Target, a STAS domain-containing protein: MTAPGDSAPSETSDGLRVTRSWESDRLVLVLRGDLDMDTLAIAQQEVTAAEGQAPPVLVLDLSQLAFVDSSGVRLVLLAQQEADDTSRRFAVRLGHGSTRRLFDMLGITARLEVLDDGEVSSP

Starting nanobody (VHH), numbered sequentially along the chain: QVQLVESGGGLVQPGGRLRLSCAASGFEVEEFINQWYRQSPGTERELVAAIGSSGDSTDYGDSVKGRFTISRDNAKTTVYLEMNSLKPEDTATYYCSAFNVRDSYWGRGTQVTVSS

Backbone model:
Amino acid sequence: MTAPGDSAPSETSDGLRVTRSWESDRLVLVLRGDLDMDTLAIAQQEVTAAEGQAPPVLVLDLSQLAFVDSSGVRLVLLAQQEADDTSRRFAVRLGHGSTRRLFDMLGITARLEVLDDGEVSSP
Amino acid sequence: QVQLVESGGGLVQPGGRLRLSCAASGFEVEEFINQWYRQSPGTERELVAAIGSSGDSTDYGDSVKGRFTISRDNAKTTVYLEMNSLKPEDTATYYCSAFNVRDSYWGRGTQVTVSS
Repeated sequence: MTAPGDSAPSETSDGLRVTRSWESDRLVLVLRGDLDMDTLAIAQQEVTAAEGQAPPVLVLDLSQLAFVDSSGVRLVLLAQQEADDTSRRFAVRLGHGSTRRLFDMLGITARLEVLDDGEVSSP
Repeated sequence: QVQLVESGGGLVQPGGRLRLSCAASGFEVEEFINQWYRQSPGTERELVAAIGSSGDSTDYGDSVKGRFTISRDNAKTTVYLEMNSLKPEDTATYYCSAFNVRDSYWGRGTQVTVSS
């Protein structure tokens, strides 16, 4: 589970911070730090809580992540599926760094509504 | 049994060169994105380089762009990181990974130390 082994103790759930805020009718979750198997429970809890508020639009802002692995990518894809299942909009911010390139390499960017910084989706 | 094993780390002077290798076994390396990342004690992990499953796309962290090159030899199931113009700031444990939407695998790391 833990990826690196150079420090004896693993960085656990304290390696991710999630902040929630409203931007107009969008509920935005900003994730900072590492989104991986060690931090997935925190991220999932926050996403589930946000989905329970039934916002017209849920946004996951991944542009501030330092690291993301396959479990983090699956969390995003499952959030998209939940939004589809409940007829709500879901979007992501990927930024312009390594997270964006990773999603592009995986071939999944086209399946998501991607917001640029400061861009607002048209109704 | 899936394994990723890094090698090639060591002590090198500033301006020097190293080549890291990541030997993969137990899976088809072509089905995965491969990454190198690094971490020093007390810091967050930093993505160093990534190479796509087809081998045609690569990405690099800003701090290493132009100095490091990731590549992959599918016949040997090995991923490489060529490191040139090394700086003290590159001192870290370097890890390789293999990653797709279903699975992530990690190596145990190899130490790189850049010091006079």

All structures and binding outcomes here were computed, and reflect the predicted quality of the interface without any experimental support.

## Variant 1

p.Thr58Ile + p.Arg102Phe was predicted to leave binding essentially unchanged. Binder position 58, in CDR2, only grazed target Met105 with either side chain. Position 102, in CDR3, hydrogen-bonded to target Arg74 through its backbone both before and after, which may explain why such a different side chain was tolerated. The starting design remained the current lead.

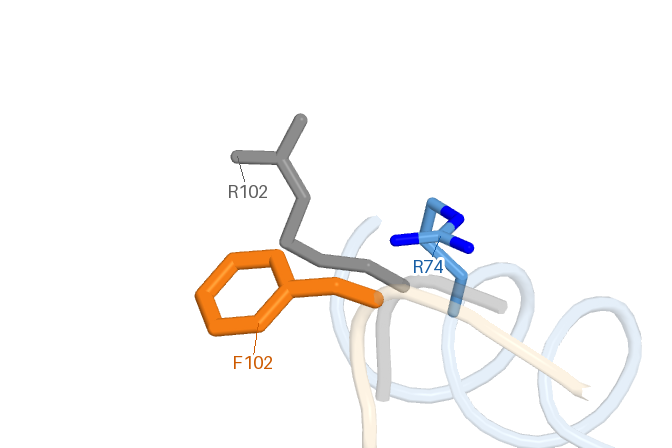
p.Arg102Phe beside target Arg74, with the old side chain in gray, the new one in orange and the target in blue. Here and below, any dashes link polar atoms that lie close in one sampled model; the description keeps to bonds found in a majority of the models.

## Variant 2

p.Gln35Asp + p.Ser104Asn was computed to be strongly unfavorable and was dropped. In the current lead, CDR1 Gln35 lightly touched target Leu102, while CDR3 Ser104 hydrogen-bonded to target Ser70 through both backbone and side chain. The variant could not be placed reliably. A charge near leucine or a poorly fitting amide near Ser70 could have been responsible.

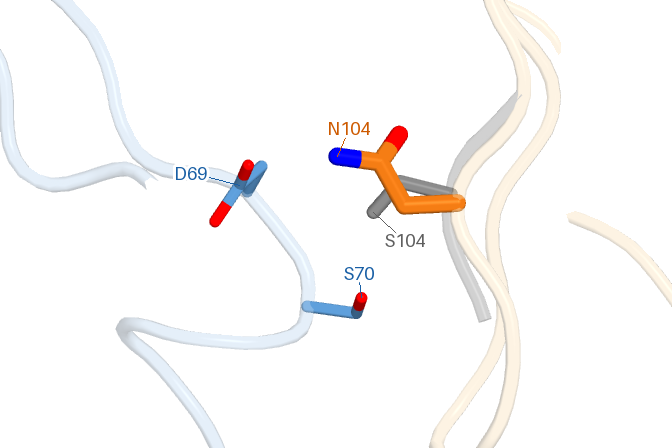
p.Ser104Asn near target Asp69 and Ser70, with the variant superimposed on the earlier pose.

## Variant 3

p.Thr58Ile + p.Phe99Tyr was predicted to impair binding and was not kept. CDR3 Phe99 had rested against target Asp69, Ser70, Val73, Leu102 and Leu106, and no dependable binding mode emerged with tyrosine. Since p.Thr58Ile had been tolerated in variant 1, the likelier cause was the added hydroxyl, which may have suited this largely nonpolar patch poorly.

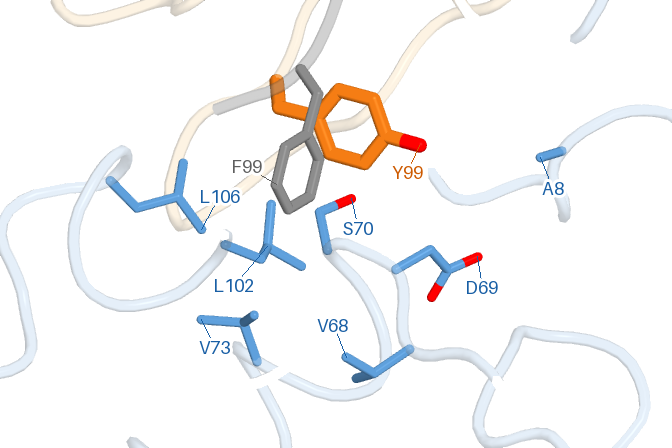
p.Phe99Tyr among target residues including Asp69, Ser70, Val73, Leu102 and Leu106.

## Variant 4

The pair p.Asp59Ser + p.Val101Ala was predicted to impair binding severely and was discarded. CDR2 Asp59 had formed a salt bridge with target Arg101. The binder's Val101 had packed against target Leu106 and made a backbone hydrogen bond to target Arg74. The new pose was uncertain, but serine lacks the charge for a salt bridge and alanine offers less nonpolar surface, so either could have contributed.

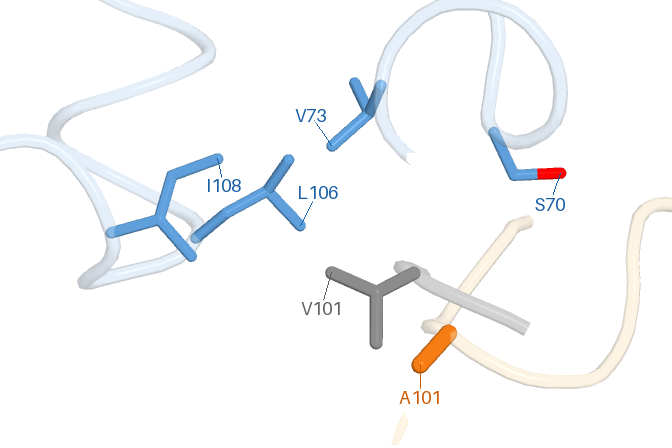
p.Val101Ala overlaid on the earlier pose, with target Ser70, Val73, Leu106 and Ile108.

## Variant 5

p.Ala50Trp + p.Ser104Asn was computed to be highly unfavorable, leaving the current lead in place. CDR2 Ala50 had sat against target Met105, where tryptophan may have been too bulky, although no trustworthy pose was available to confirm a clash. Asparagine at binder position 104, next to target Ser70, had now featured in two large setbacks, but never alone.

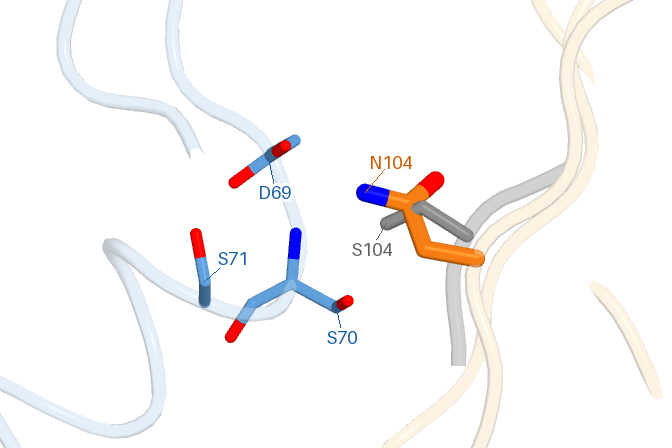
p.Ser104Asn overlaid on the earlier pose, with target Asp69, Ser70 and Ser71.

## Variant 6

p.Phe99Val + p.Asn100Ser + p.Ser104Thr, all in CDR3, was predicted to improve binding and became the current lead. The binder shifted on the target. Val99 kept only target Leu102 from phenylalanine's broad footprint, and binder Val101 stopped packing against target Leu106.

In return, Ser100 made a backbone hydrogen bond to target Ser70, which asparagine had merely brushed. Thr104 retained serine's bonds to Ser70, added one to that residue's backbone and packed against target Asp69. Threonine keeps a hydroxyl while adding a methyl group, which plausibly suited this spot. The polar contacts appeared to outweigh the lost packing, though no single mutation could be credited.

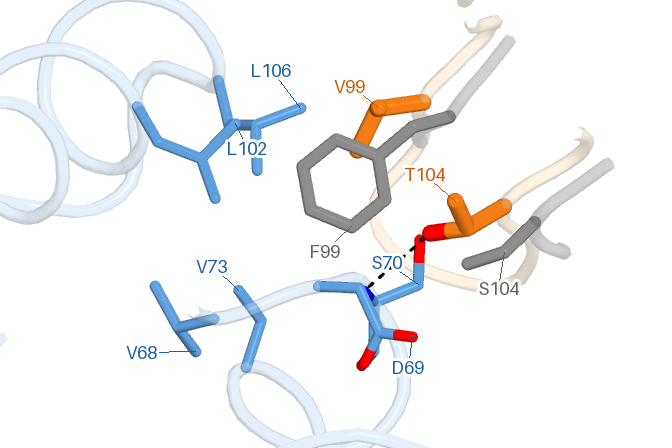
p.Phe99Val + p.Ser104Thr with target Val68, Asp69, Ser70, Val73, Leu102 and Leu106.

## Variant 7

p.Ile51Leu + p.Ser100Thr + p.Val101Lys was computed to be very unfavorable and was set aside. Binder Ile51 had only skimmed target Met105, Ser100 had bonded to target Ser70, and Val101 had lain loosely near target Ser70, Arg74, Leu77, Leu106 and Ile108. The variant had no reliable pose. Lysine may have been ill suited to nonpolar and positively charged neighbors, or branching at position 100 may have disturbed the loop.

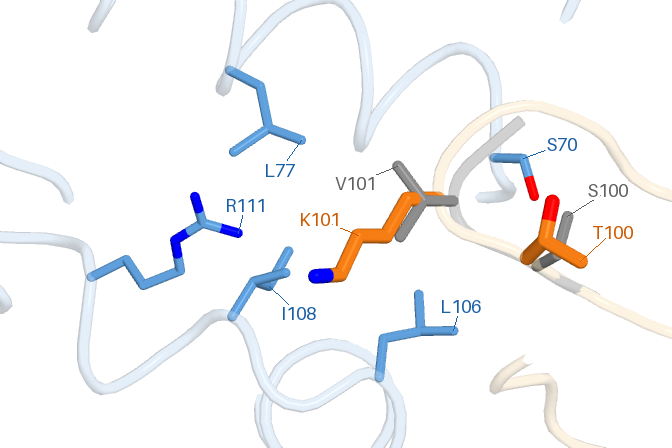
p.Ser100Thr + p.Val101Lys with target Ser70, Leu77, Leu106, Ile108 and Arg111.

## Variant 8

p.Ile33Arg + p.Ile51Val was predicted to impair binding greatly and was not carried forward. CDR1 Ile33 had packed against target Met105 and Leu106, whereas Ile51 was peripheral. The new complex could not be modelled with confidence, but a long, charged arginine facing that hydrophobic surface seemed a likelier problem than the conservative change at position 51.

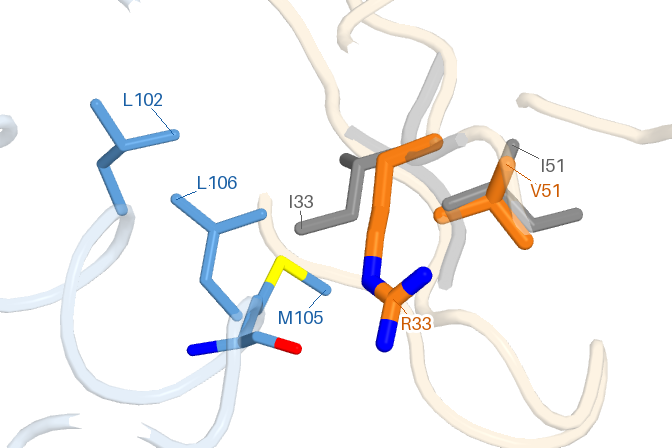
p.Ile33Arg + p.Ile51Val superimposed on the earlier pose, with target Leu102, Met105 and Leu106.

## Variant 9

The combination p.Ile33Leu + p.Asp103Ser was computed to be unfavorable, so the current lead stood. Binder Leu33 kept isoleucine's contacts with target Met105 and Leu106 and also reached Leu102. In CDR3, however, Ser103 lost the backbone hydrogen bond that aspartate had made to target Ser70. That loss may have mattered, or leucine's shape may have fitted less well despite its reach.

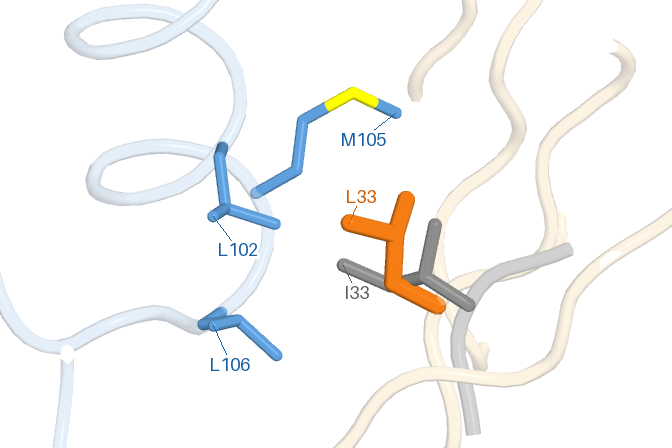
p.Ile33Leu with target Leu102, Met105 and Leu106.

## Variant 10

p.Asp59Asn + p.Ser100Glu was predicted to impair binding sharply and was dropped. No convincing pose was found. Asparagine resembles binder Asp59 in size but lacks the charge that had paired with target Arg101. Glutamate put a long acidic side chain where the small Ser100 had bonded to target Ser70 through its backbone. Either change could have destabilized the interface.

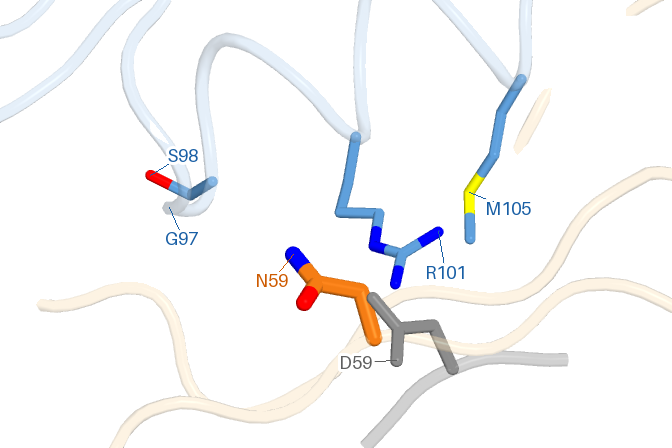
p.Asp59Asn with target Gly97, Ser98, Arg101 and Met105.

## Variant 11

Relative to the current lead, p.Ile51Leu + p.Thr104His was computed to be unfavorable and was not retained. Binder Leu51 made no consistent contact. His104 still packed against target Asp69 and bonded to the backbone of Ser70, but lost threonine's other bonds to that serine. Binder Ser100 and Asp103 lost theirs too, suggesting that the larger ring unsettled the surrounding loop.

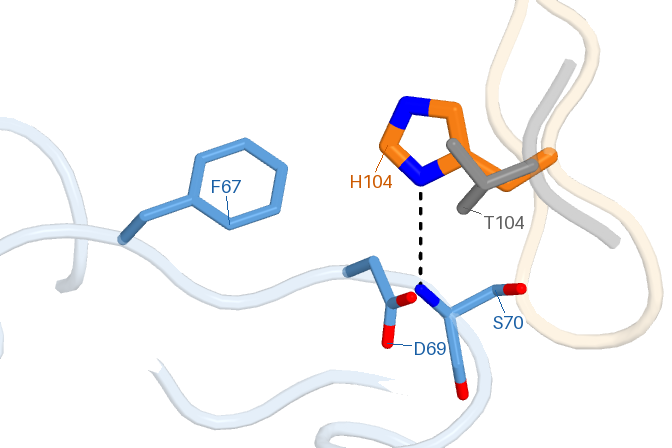
p.Thr104His with target Phe67, Asp69 and Ser70.

## Variant 12

In CDR2, p.Ala50Ser + p.Ile51Asn was predicted to impair binding and was discarded. Ser50 still lay against target Met105, while Asn51 gave up isoleucine's faint contact with it. Farther away, binder framework Arg45 lost its salt bridge to target Asp36. Polar groups may have matched methionine poorly, or replacing the isoleucine may have altered how the binder sat.

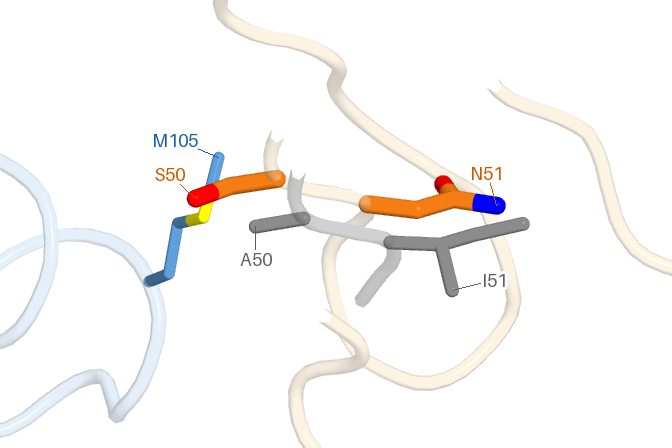
p.Ala50Ser + p.Ile51Asn beside target Met105.

## Variant 13

p.Ile33Leu + p.Thr58Trp + p.Asp103Leu was computed to be unfavorable, and the current lead was kept. Binder Leu33 again added target Leu102 to its contacts, Trp58 stayed at the fringe of target Met105, and Leu103 preserved the backbone bond to target Ser70. The contacts did not explain the decline, although the leucine shared with variant 9 was a possible cause.

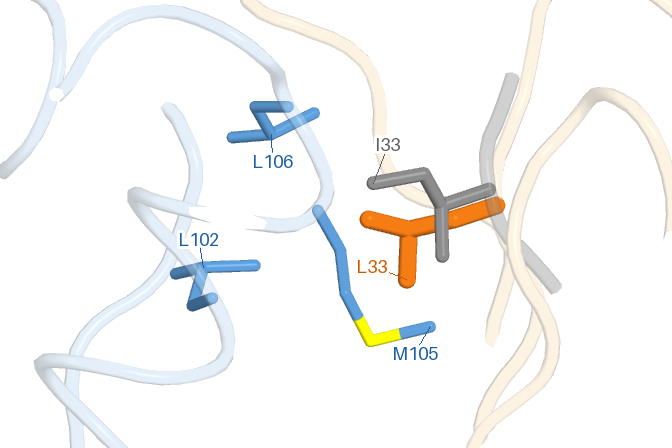
p.Ile33Leu beside target Leu102, Met105 and Leu106.

## Variant 14

In CDR2, p.Ser53Leu + p.Ser57Asp was computed to be favorable, and both mutations entered the current lead. Leu53 came into light contact with target Met105, whereas serine had made no lasting contact. Position 57 grazed the same methionine before and after. Extra nonpolar surface from leucine may have helped, but such marginal contacts offered little explanation.

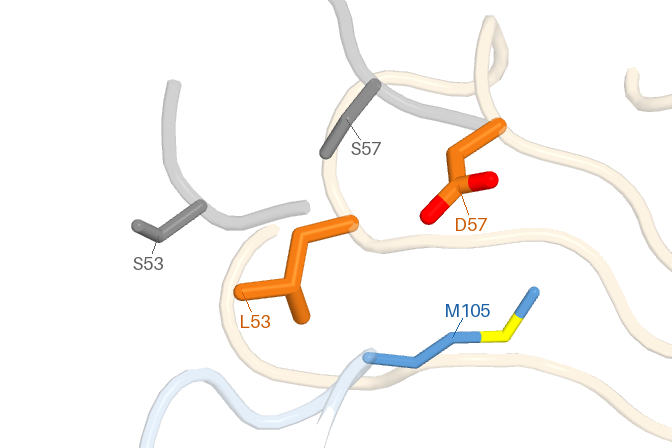
p.Ser53Leu + p.Ser57Asp beside target Met105.

## Variant 15

p.Ile33Val + p.Arg102Phe was predicted to improve binding and took over as the current lead. Binder Val33 packed against target Leu102 as well as Met105 and Leu106, and binder Asp57 now settled against Met105. Phe102 made a backbone hydrogen bond to target Arg74, which Arg102 had only brushed in the preceding lead.

Leucine at position 33 had reached the same residues in unfavorable variants, so any benefit from valine may have come from its compact, beta-branched shape. p.Arg102Phe removed a positive charge near Arg74, but had been part of a neutral pair in variant 1. Neither contribution was isolated.

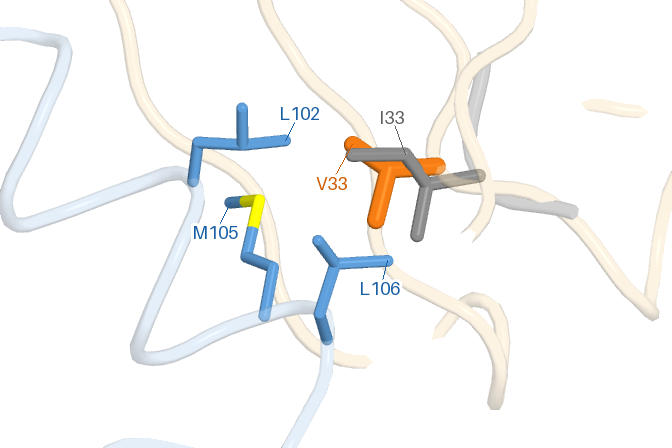
p.Ile33Val with target Leu102, Met105 and Leu106.

## Variant 16

p.Asn34Thr + p.Gly55Ser was computed to be roughly neutral and was not adopted. Neither binder position, 34 in CDR1 or 55 in CDR2, made persistent contact with the target before or after mutation, consistent with the lack of effect.

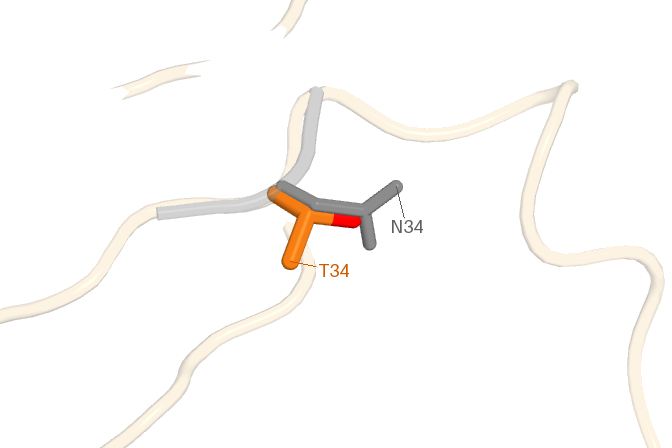
p.Asn34Thr with the earlier binder superimposed on the new pose and no target residue close enough to draw.

## Final design

The best design overall was variant 15: QVQLVESGGGLVQPGGRLRLSCAASGFEVEEFVNQWYRQSPGTERELVAAIGLSGDDTDYGDSVKGRFTISRDNAKTTVYLEMNSLKPEDTATYYCSAVSVFDTYWGRGTQVTVSS

It carried p.Ile33Val + p.Ser53Leu + p.Ser57Asp + p.Phe99Val + p.Asn100Ser + p.Arg102Phe + p.Ser104Thr. Together, these mutations were predicted to improve binding greatly over the start, with moderate confidence in the modelled interface.

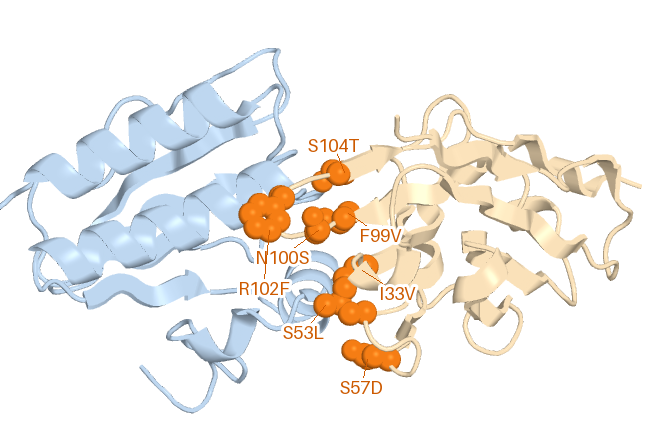
The final complex, with the target in pale blue, the binder in pale orange and side chains that differ from the start as orange spheres.

## What the predictions favored

At target Ser70, the predictions favored a hydrogen-bonded CDR3. The backbones of binder Ser100, Asp103 and Thr104 all engaged this serine, supported by the small hydroxyl-bearing side chain at 104, which also lay against target Asp69. Alongside them, the backbone of binder Phe102 bonded to target Arg74.

The target's hydrophobic surface was best matched by compact nonpolar side chains. Binder Val33 met target Leu102, Met105 and Leu106, while binder Ala50, Val99 and Val101 met target Met105, Leu102 and Val73, respectively. Binder Asp57 also packed against Met105.

An acidic residue at binder position 59 appeared important for pairing with target Arg101. The unmutated framework carried the rest: Tyr37, Arg45 and Trp106 lay against target Phe67, Arg45 formed a salt bridge with target Asp34, and Leu47 contacted target Ser98.

The predictions argued against binder variants with arginine or leucine at 33, tryptophan or serine at 50, a neutral residue at 59, tyrosine at 99, threonine or glutamate at 100, alanine or lysine at 101, asparagine or histidine at 104, or a replacement for Ile51. Each was tried only alongside other mutations, so these cautions remain inferences.